User: The target is a DUF4262 domain-containing protein from Bacillaceae.

Target sequence: MEKEIFISEENQKLLDKQGWFFDYEEIDGPLANIHTHGLAENLHHTDLQIVLKLDEETAGTLLHSIIENIKGGYTYYEGRSNKVIEELEVEFKKFKEDGRDVLRLIIPDQEGRFPSEEGCSEPYSKQYAELAAE

Starting minibinder: SSRGGRKLTTEELIAIHLLRKFKRFVEGVREYTPGVEYRFNMRLKALQNLAPYLTEEEQRELERLTRIFRRKIRPLKREYERRHGLQ

Folding the sequences together gives this model.
């Protein structure tokens, strides 16, 4: 079955103008699904995802900052990175969403712990959630 | 981290980082497009939401940068509108 992706008029304008847009989707509890479209096709970089309940403006600002680096020639890979937020090590982890790869940005908790580490606090501990529809 | 020598929280580091990026954005504006105004509004709102994680001095810097952007963008927006027949 082919997946139909609806693109709003506003998102189509963003896609035409800058080559990408992001969607914000609330999910249960402390999480949101925030993800890009267009990076793979237009910038030759895996699309990005954040699974954390950030306000849309903060999430959008972080995504724009990351994508500015991508447009400048930087490529993000799975693993730890200090090239997203100054003085804060983050993690990128590969997931699949609707049959495509995404590179999920994992933000550590207040003590610098990732979901794989003991004691990582909520909501940061939940960022590895599988979001695929069943 | 310069705030009294303690380790900064994740939220504080995000707020400081975004303020630094906001400064670079404001300083780097050279032309107006609707996308520039969109990005300014989004970035300003993000920092307003993060204001509790900024020091008073950093909050004043945010206010200063906001005024600079608005002053800088006014003539650029008029030029854009003239070139595109919008007013």
């Amino acid at each position: 079955m082919e997946k139909e992706i609806f693109i709003s008029e506003e998102n189509q304008k963003l896609l035409d103008k800058q080559g990408w847009f992001f969607d914000y989707e609330e999910i249960d509890g402390p999480l949101a699904n925030i993800h890009t479209h267009g990076l793979a096709e237009n910038l030759h970089h895996t699309d990005l995802q954040i699974v954390l309940k950030l306000d849309e403006e903060t999430a959008g600002t972080l995504l724009h900052s990351i994508i500015e680096n991508i447009k400048g020639g930087y490529t993000y890979y799975e693993g730890r990175s200090n090239k997203v937020i100054e003085e804060l090590e983050v993690e990128f982890k590969k997931f699949k969403e609707d049959g495509r790869d995404v590179l999920r940005l994992i933000i550590p908790d207040q003590e610098g712990r990732f979901p794989s580490e003991e004691g990582c606090s909520e909501p940061y501990s939940k960022q590895y959630a599988e979001l695929a529809a069943e | 981290s310069s705030r009294g020598g303690r380790k900064l929280t994740t939220e504080e580091l995000i707020a400081i980082h975004l303020l630094r990026k906001f400064k670079r954005f404001v300083e780097g504006v050279r032309e107006y497009t609707p996308g520039v105004e969109y990005r300014f509004n989004m970035r300003l709102k993000a920092l307003q939401n993060l204001a509790p994680y900024l020091t008073e001095e950093e909050q004043r810097e945010l206010e200063r940068l906001t005024r600079i952007f608005r002053r800088k963008i006014r003539p650029l927006k008029r030029e854009y509108e003239r070139r595109h027949g919008l007013q």

Advisor: All the structures and outcomes discussed here come from model predictions, and none from experiments.

User: How does the variant T10L+L18Y+R39S+M42R compare with the starting design?

Advisor: It is far inferior by the score, so the starting design remains the template, the best design so far. In the binder's first helix, T10 hydrogen-bonds to the backbone of target P108 and D109, whereas leucine lies against target L54 and I107. Y18 adds a contact with target S65. In the second helix, S39 lets go of target H64, and R42 trades target E57 and G60 for a salt bridge with E68. The whole binder shifts, and no single replacement can be blamed.

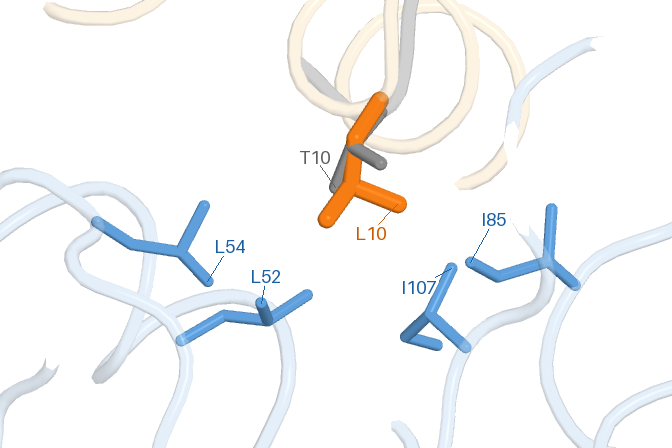
T10L near target L52, L54, I85 and I107, with the old binder laid onto the new pose, the old side chain gray, the new one orange and target residues blue. Dashes in these pictures mark polar contacts in a single prediction; the text follows the consensus of the predictions, so the two can differ.

User: What happens with I14Y+M42Q?

Advisor: The pair is predicted to destabilize the complex greatly. In the template, binder I14 rests on target I85, and binder M42 lies across target E57, G60 and H64. A bulkier ring or a more polar side chain might disturb those fits, but the variant cannot be placed reliably enough to tell.

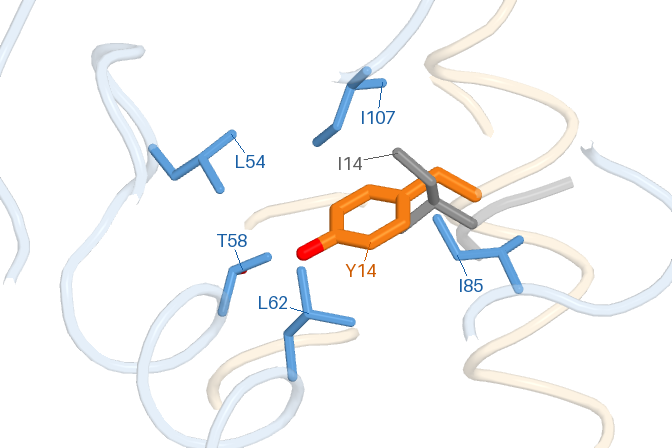
I14Y with target L54, T58, L62, I85 and I107.

User: And S1V+L13Q+H17Y+L50D?

Advisor: This variant underperforms in silico by a wide margin. Binder position 1 only grazes the target with either residue. Q13 keeps target L88 but loses E87, while Y17 gives up a hydrogen bond to the target E86 backbone and gains one to S65. D50, in the second helix, hydrogen-bonds to target T58 but brings a negative charge close to D55. Repulsion is a plausible cost, though these replacements cannot be separated here.

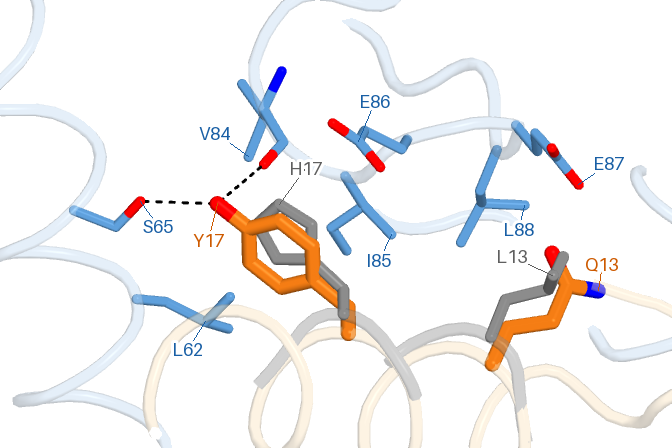
H17Y and L13Q with target L62, S65 and V84 through L88.

User: How does E11F+I14L+H17F+A46R fare?

Advisor: It is far inferior by the score. In the template, binder E11 hydrogen-bonds to target Q110 and Y124, I14 and H17 meet the loop around target I85, and the small A46 sits against target E57 and T58. Arginine may be too large for that last spot, but the model settles on no dependable arrangement, leaving the cause open.

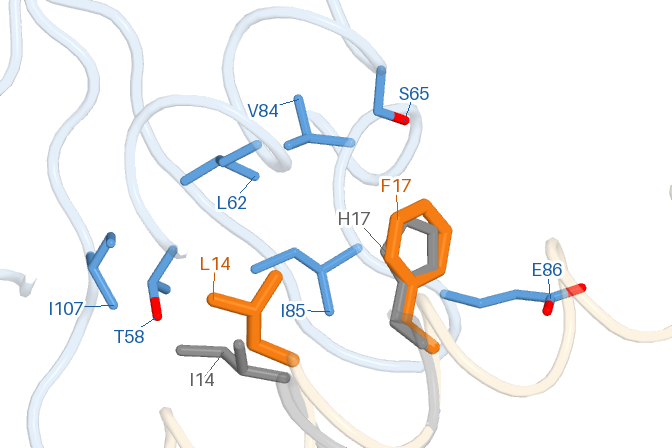
H17F and I14L with target T58, L62, S65, V84, I85, E86 and I107.

User: What about H17Y alone?

Advisor: It performs about the same in silico, and the template stays. Histidine hydrogen-bonds to the backbone of target V84 and E86. Tyrosine keeps the V84 bond, adds one to target S65 and lays its ring along V84, I85 and E86. The exchange seems even, which suggests that H17Y alone does not account for the earlier loss with S1V+L13Q+H17Y+L50D.

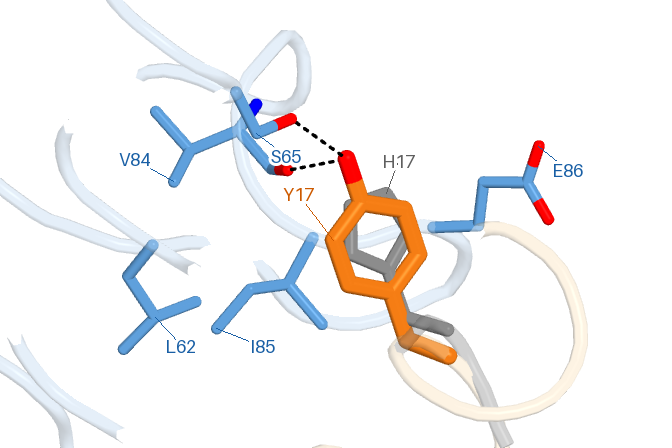
H17Y with target L62, S65, V84, I85 and E86.

User: What does R20K+R39Y do?

Advisor: It is predicted to stabilize the complex and becomes the template. Lysine at binder position 20 preserves the salt bridge with target E86. Tyrosine at 39 leans on target H64, as arginine did, and adds a hydrogen bond to target Q18. A ring is a reasonable partner for histidine, but the gain can only be credited to the two replacements together.

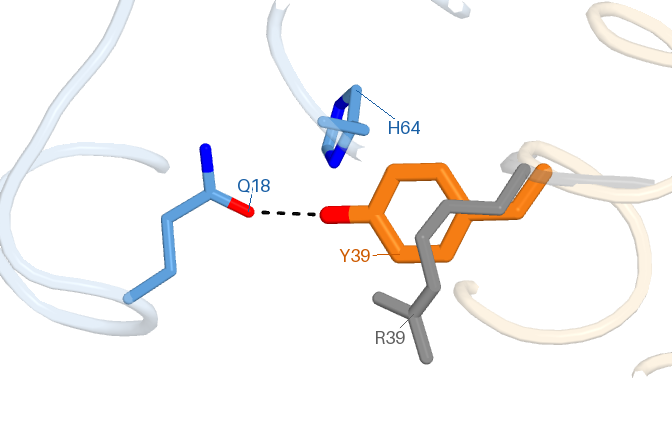
R39Y with target Q18 and H64.

User: How does N49E compare with that template?

Advisor: It underperforms in silico and is dropped. Binder N49, in the second helix, hydrogen-bonds to target D55. Glutamate loses that bond and sets one negative charge beside another. The repulsion probably outweighs a new salt bridge between binder K45 and target E57.

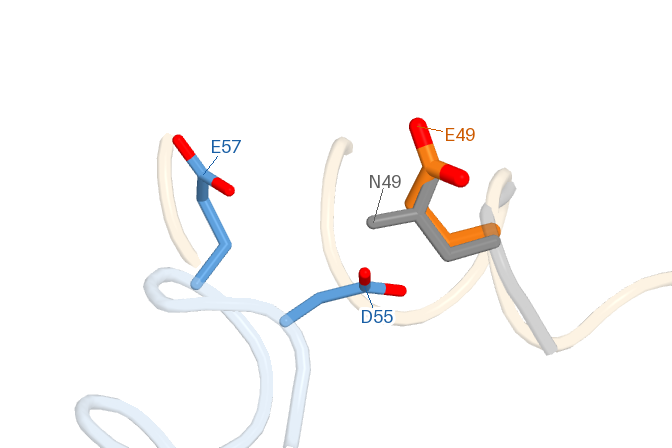
N49E with target D55 and E57.

User: And T10D?

Advisor: The replacement is predicted to destabilize the complex. Binder D10 touches target L88 and Q110, and its backbone hydrogen-bonds to Q110, but threonine's bonds to the target P108 and D109 backbone are gone. A hydroxyl can donate hydrogen bonds to backbone carbonyls and a charged aspartate cannot, which likely explains the loss.

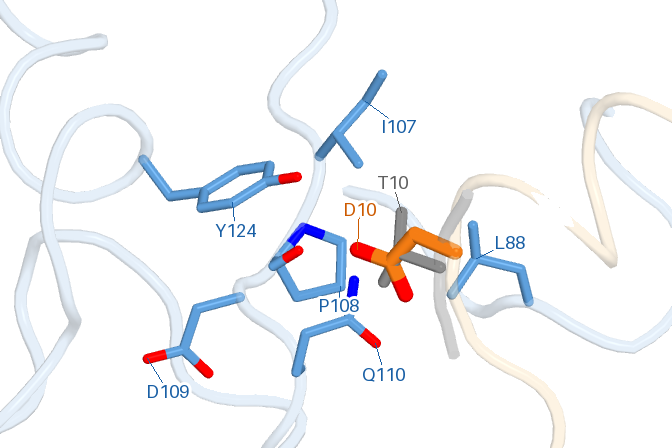
T10D with target L88, I107, P108, D109, Q110 and Y124.

User: What comes of T9Q+H17M+Y39H+K45D?

Advisor: By the score, it is far inferior to the template. Binder Q9, in a loop, gains contact with target Q110. However, M17 touches target I85 without histidine's backbone hydrogen bonds, H39 loses target Q18 and only brushes H64, and D45 places a negative charge beside target E57. Several of these changes could contribute.

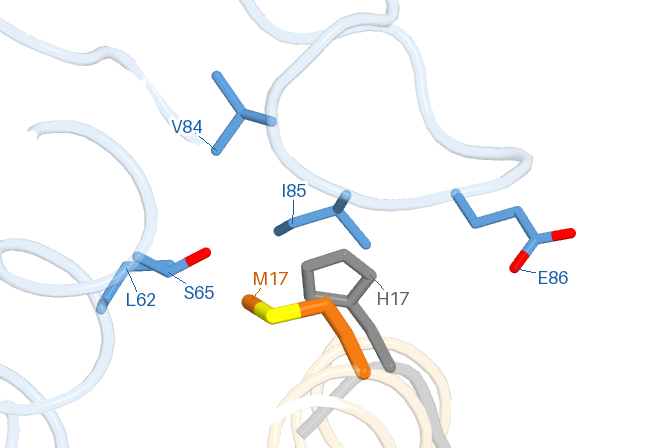
H17M with target L62, S65, V84, I85 and E86.

User: What is the result for E11M?

Advisor: It outperforms the template in silico and takes its place. Glutamate's hydrogen bonds to target Q110 and Y124 disappear. Instead, methionine rests against Q110, and the binder backbone at both 10 and 11 hydrogen-bonds to that residue. An uncharged side chain may let the beginning of the helix settle more snugly against this acidic target loop.

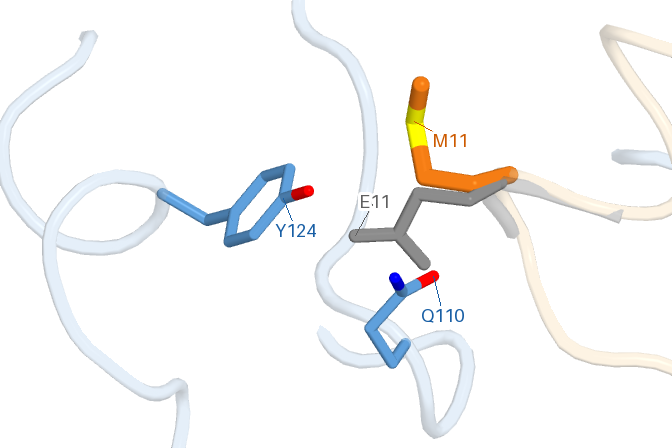
E11M with target Q110 and Y124.

User: How about L13K+K21L+Y38R+R43M?

Advisor: This variant is superior by the score, and all four replacements enter the template. Binder K13 hydrogen-bonds to the backbone of target E87 while retaining contact with L88. Binder K21 and R43 both surrender salt bridges with target E68, with M43 now lying on target T61 and L21 just skimming T61 and S65. Binder R38 only grazes target L14, and Y39 loses its bond to target Q18. Lysine beside an acidic loop and nonpolar packing on the target helix are both plausible benefits, but neither is isolated.

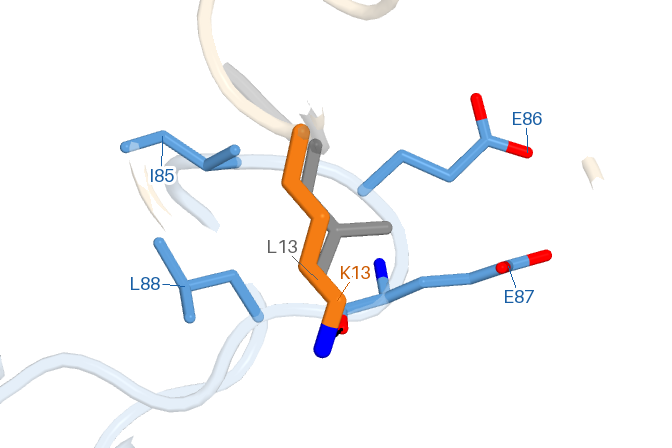
L13K with target I85, E86, E87 and L88.

User: What does N49L change?

Advisor: Predicted stability is essentially unchanged, and the template keeps N49. Leucine still touches target D55 but cannot hydrogen-bond to it. That bond therefore seems dispensable, which supports charge repulsion as the reason N49E underperforms.

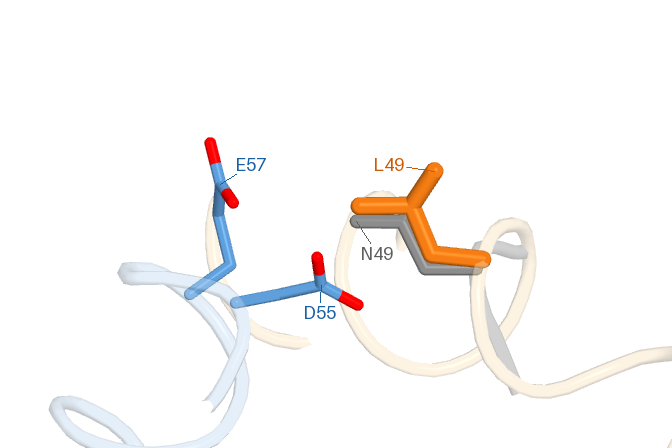
N49L with target D55 and E57.

User: And Y39F?

Advisor: The two are about level by the score, so Y39 stays. Either binder ring sits against target H64. Tyrosine no longer bonds to target Q18 in this template, so removing its hydroxyl appears to cost little.

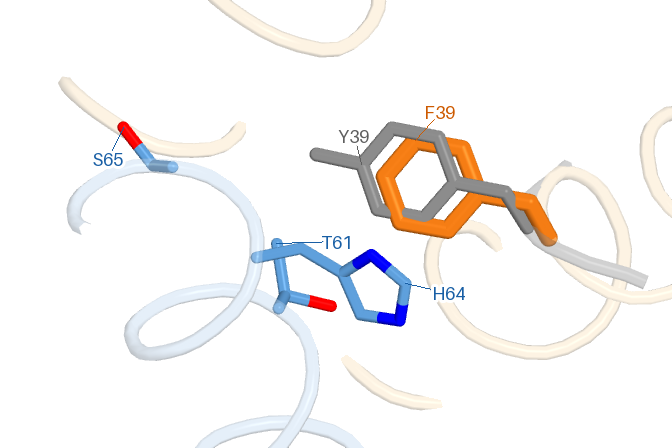
Y39F with target T61, H64 and S65.

User: How does S1Y+T9N+H17V+M42R do?

Advisor: It underperforms badly in silico. In the template, binder S1 has no lasting target contact and T9 touches target Q110. Valine at 17 cannot supply histidine's hydrogen bonds to the target V84 and E86 backbone, and arginine puts a charge where M42 covers target E57, G60 and H64. Either could matter, but the variant's placement is too uncertain to say.

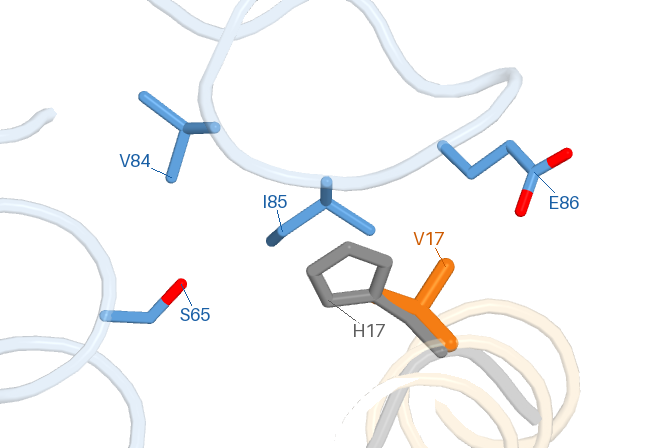
H17V with target S65, V84, I85 and E86, the variant laid onto the template's pose.

User: What about H17F+Y39E?

Advisor: It roughly matches the template in silico and is not carried forward. Binder F17 loses histidine's hydrogen bonds but spreads over target L62, V84, I85 and E86, so broader packing may compensate. Binder E39 makes no steady contact with the target. Either the ring at 39 matters little here, or the two replacements offset each other.

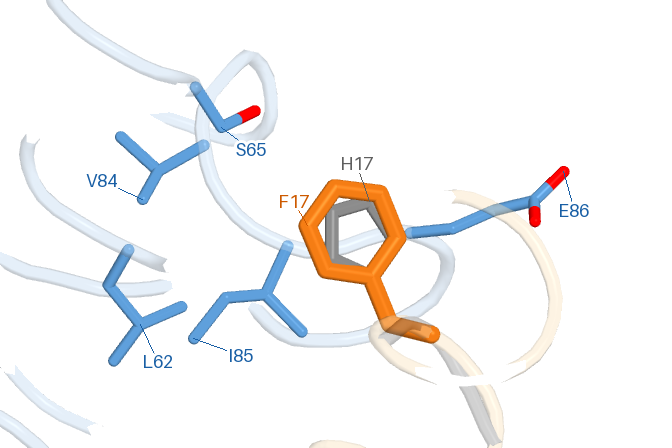
H17F with target L62, S65, V84, I85 and E86.

User: What is predicted for L18I?

Advisor: It neither stabilizes nor destabilizes the modelled complex appreciably, and L18 is retained. Binder leucine touches T58, T61 and L62 on the target helix, while isoleucine keeps T61 and L62. A similarly sized hydrophobic side chain apparently serves about as well.

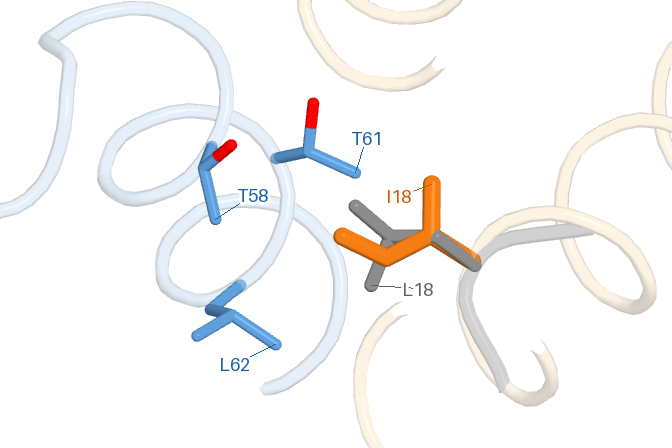
L18I with target T58, T61 and L62.

User: And T10V+R38L+M43V+A46L?

Advisor: A large destabilization is predicted. Valine lacks the hydroxyl that binder T10 offers to the target P108 and D109 backbone. Binder R38 is marginal to the interface, V43 is shorter than the methionine that reaches target T61, and L46 may crowd target E57 and T58. These remain possibilities, because no trustworthy structure of the complex emerges.

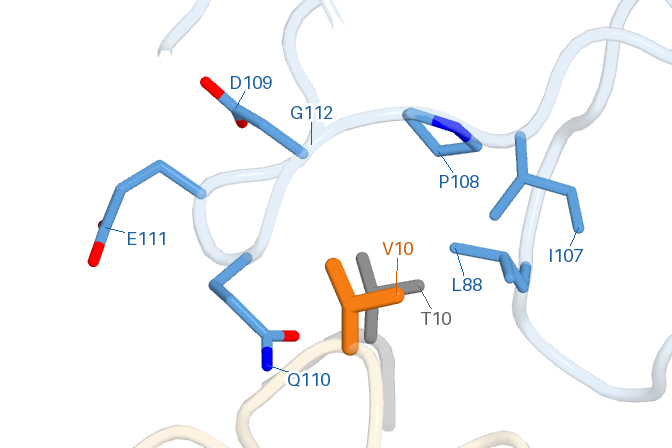
T10V with target L88 and I107 through G112, the variant laid onto the template's pose.

User: Which design comes out best overall?

Advisor: It is the template carrying E11M+L13K+R20K+K21L+Y38R+R39Y+R43M. It far outperforms the starting design in silico, and its interface is predicted with confidence.

Final sequence: SSRGGRKLTTMEKIAIHLLKLFKRFVEGVREYTPGVERYFNMMLKALQNLAPYLTEEEQRELERLTRIFRRKIRPLKREYERRHGLQ

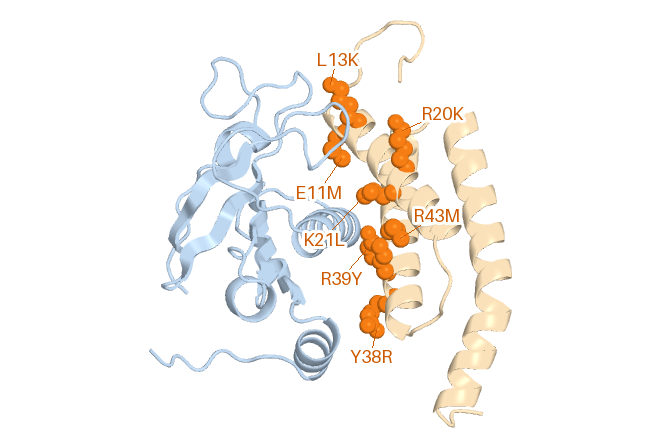
The whole final complex, with the target pale blue, the binder pale orange and the side chains that differ from the start as orange spheres.

User: What does this target want from a binder?

Advisor: The predictions favor a first helix that engages two target loops. Threonine at binder 10 bonds to the backbone of target P108 and D109, and methionine is preferred to glutamate at 11, beside target Q110. Along the other loop, the best design has lysines at 13 and 20 for the target E87 backbone and the E86 side chain, and isoleucine at 14 for target I85. Binder 17 accepts histidine or tyrosine, and apparently phenylalanine, so a ring is the common feature.

Against the target helix from E57 to H64, the predictions favor mostly nonpolar binder side chains: leucine or isoleucine at 18, methionines at 42 and 43, and alanine at 46. Every variant replacing I14, M42 or A46 is far inferior by the score, though always with other replacements present, so keeping them is a precaution. Tyrosine and phenylalanine do equally well at binder 39, and a neutral asparagine or leucine suits 49.

The clearest thing to avoid, in these predictions, is an acidic binder residue facing the target's acidic patches. T10D and N49E each underperform alone, and aspartates at binder 45 and 50, near target E57 and D55, appear only in far inferior variants.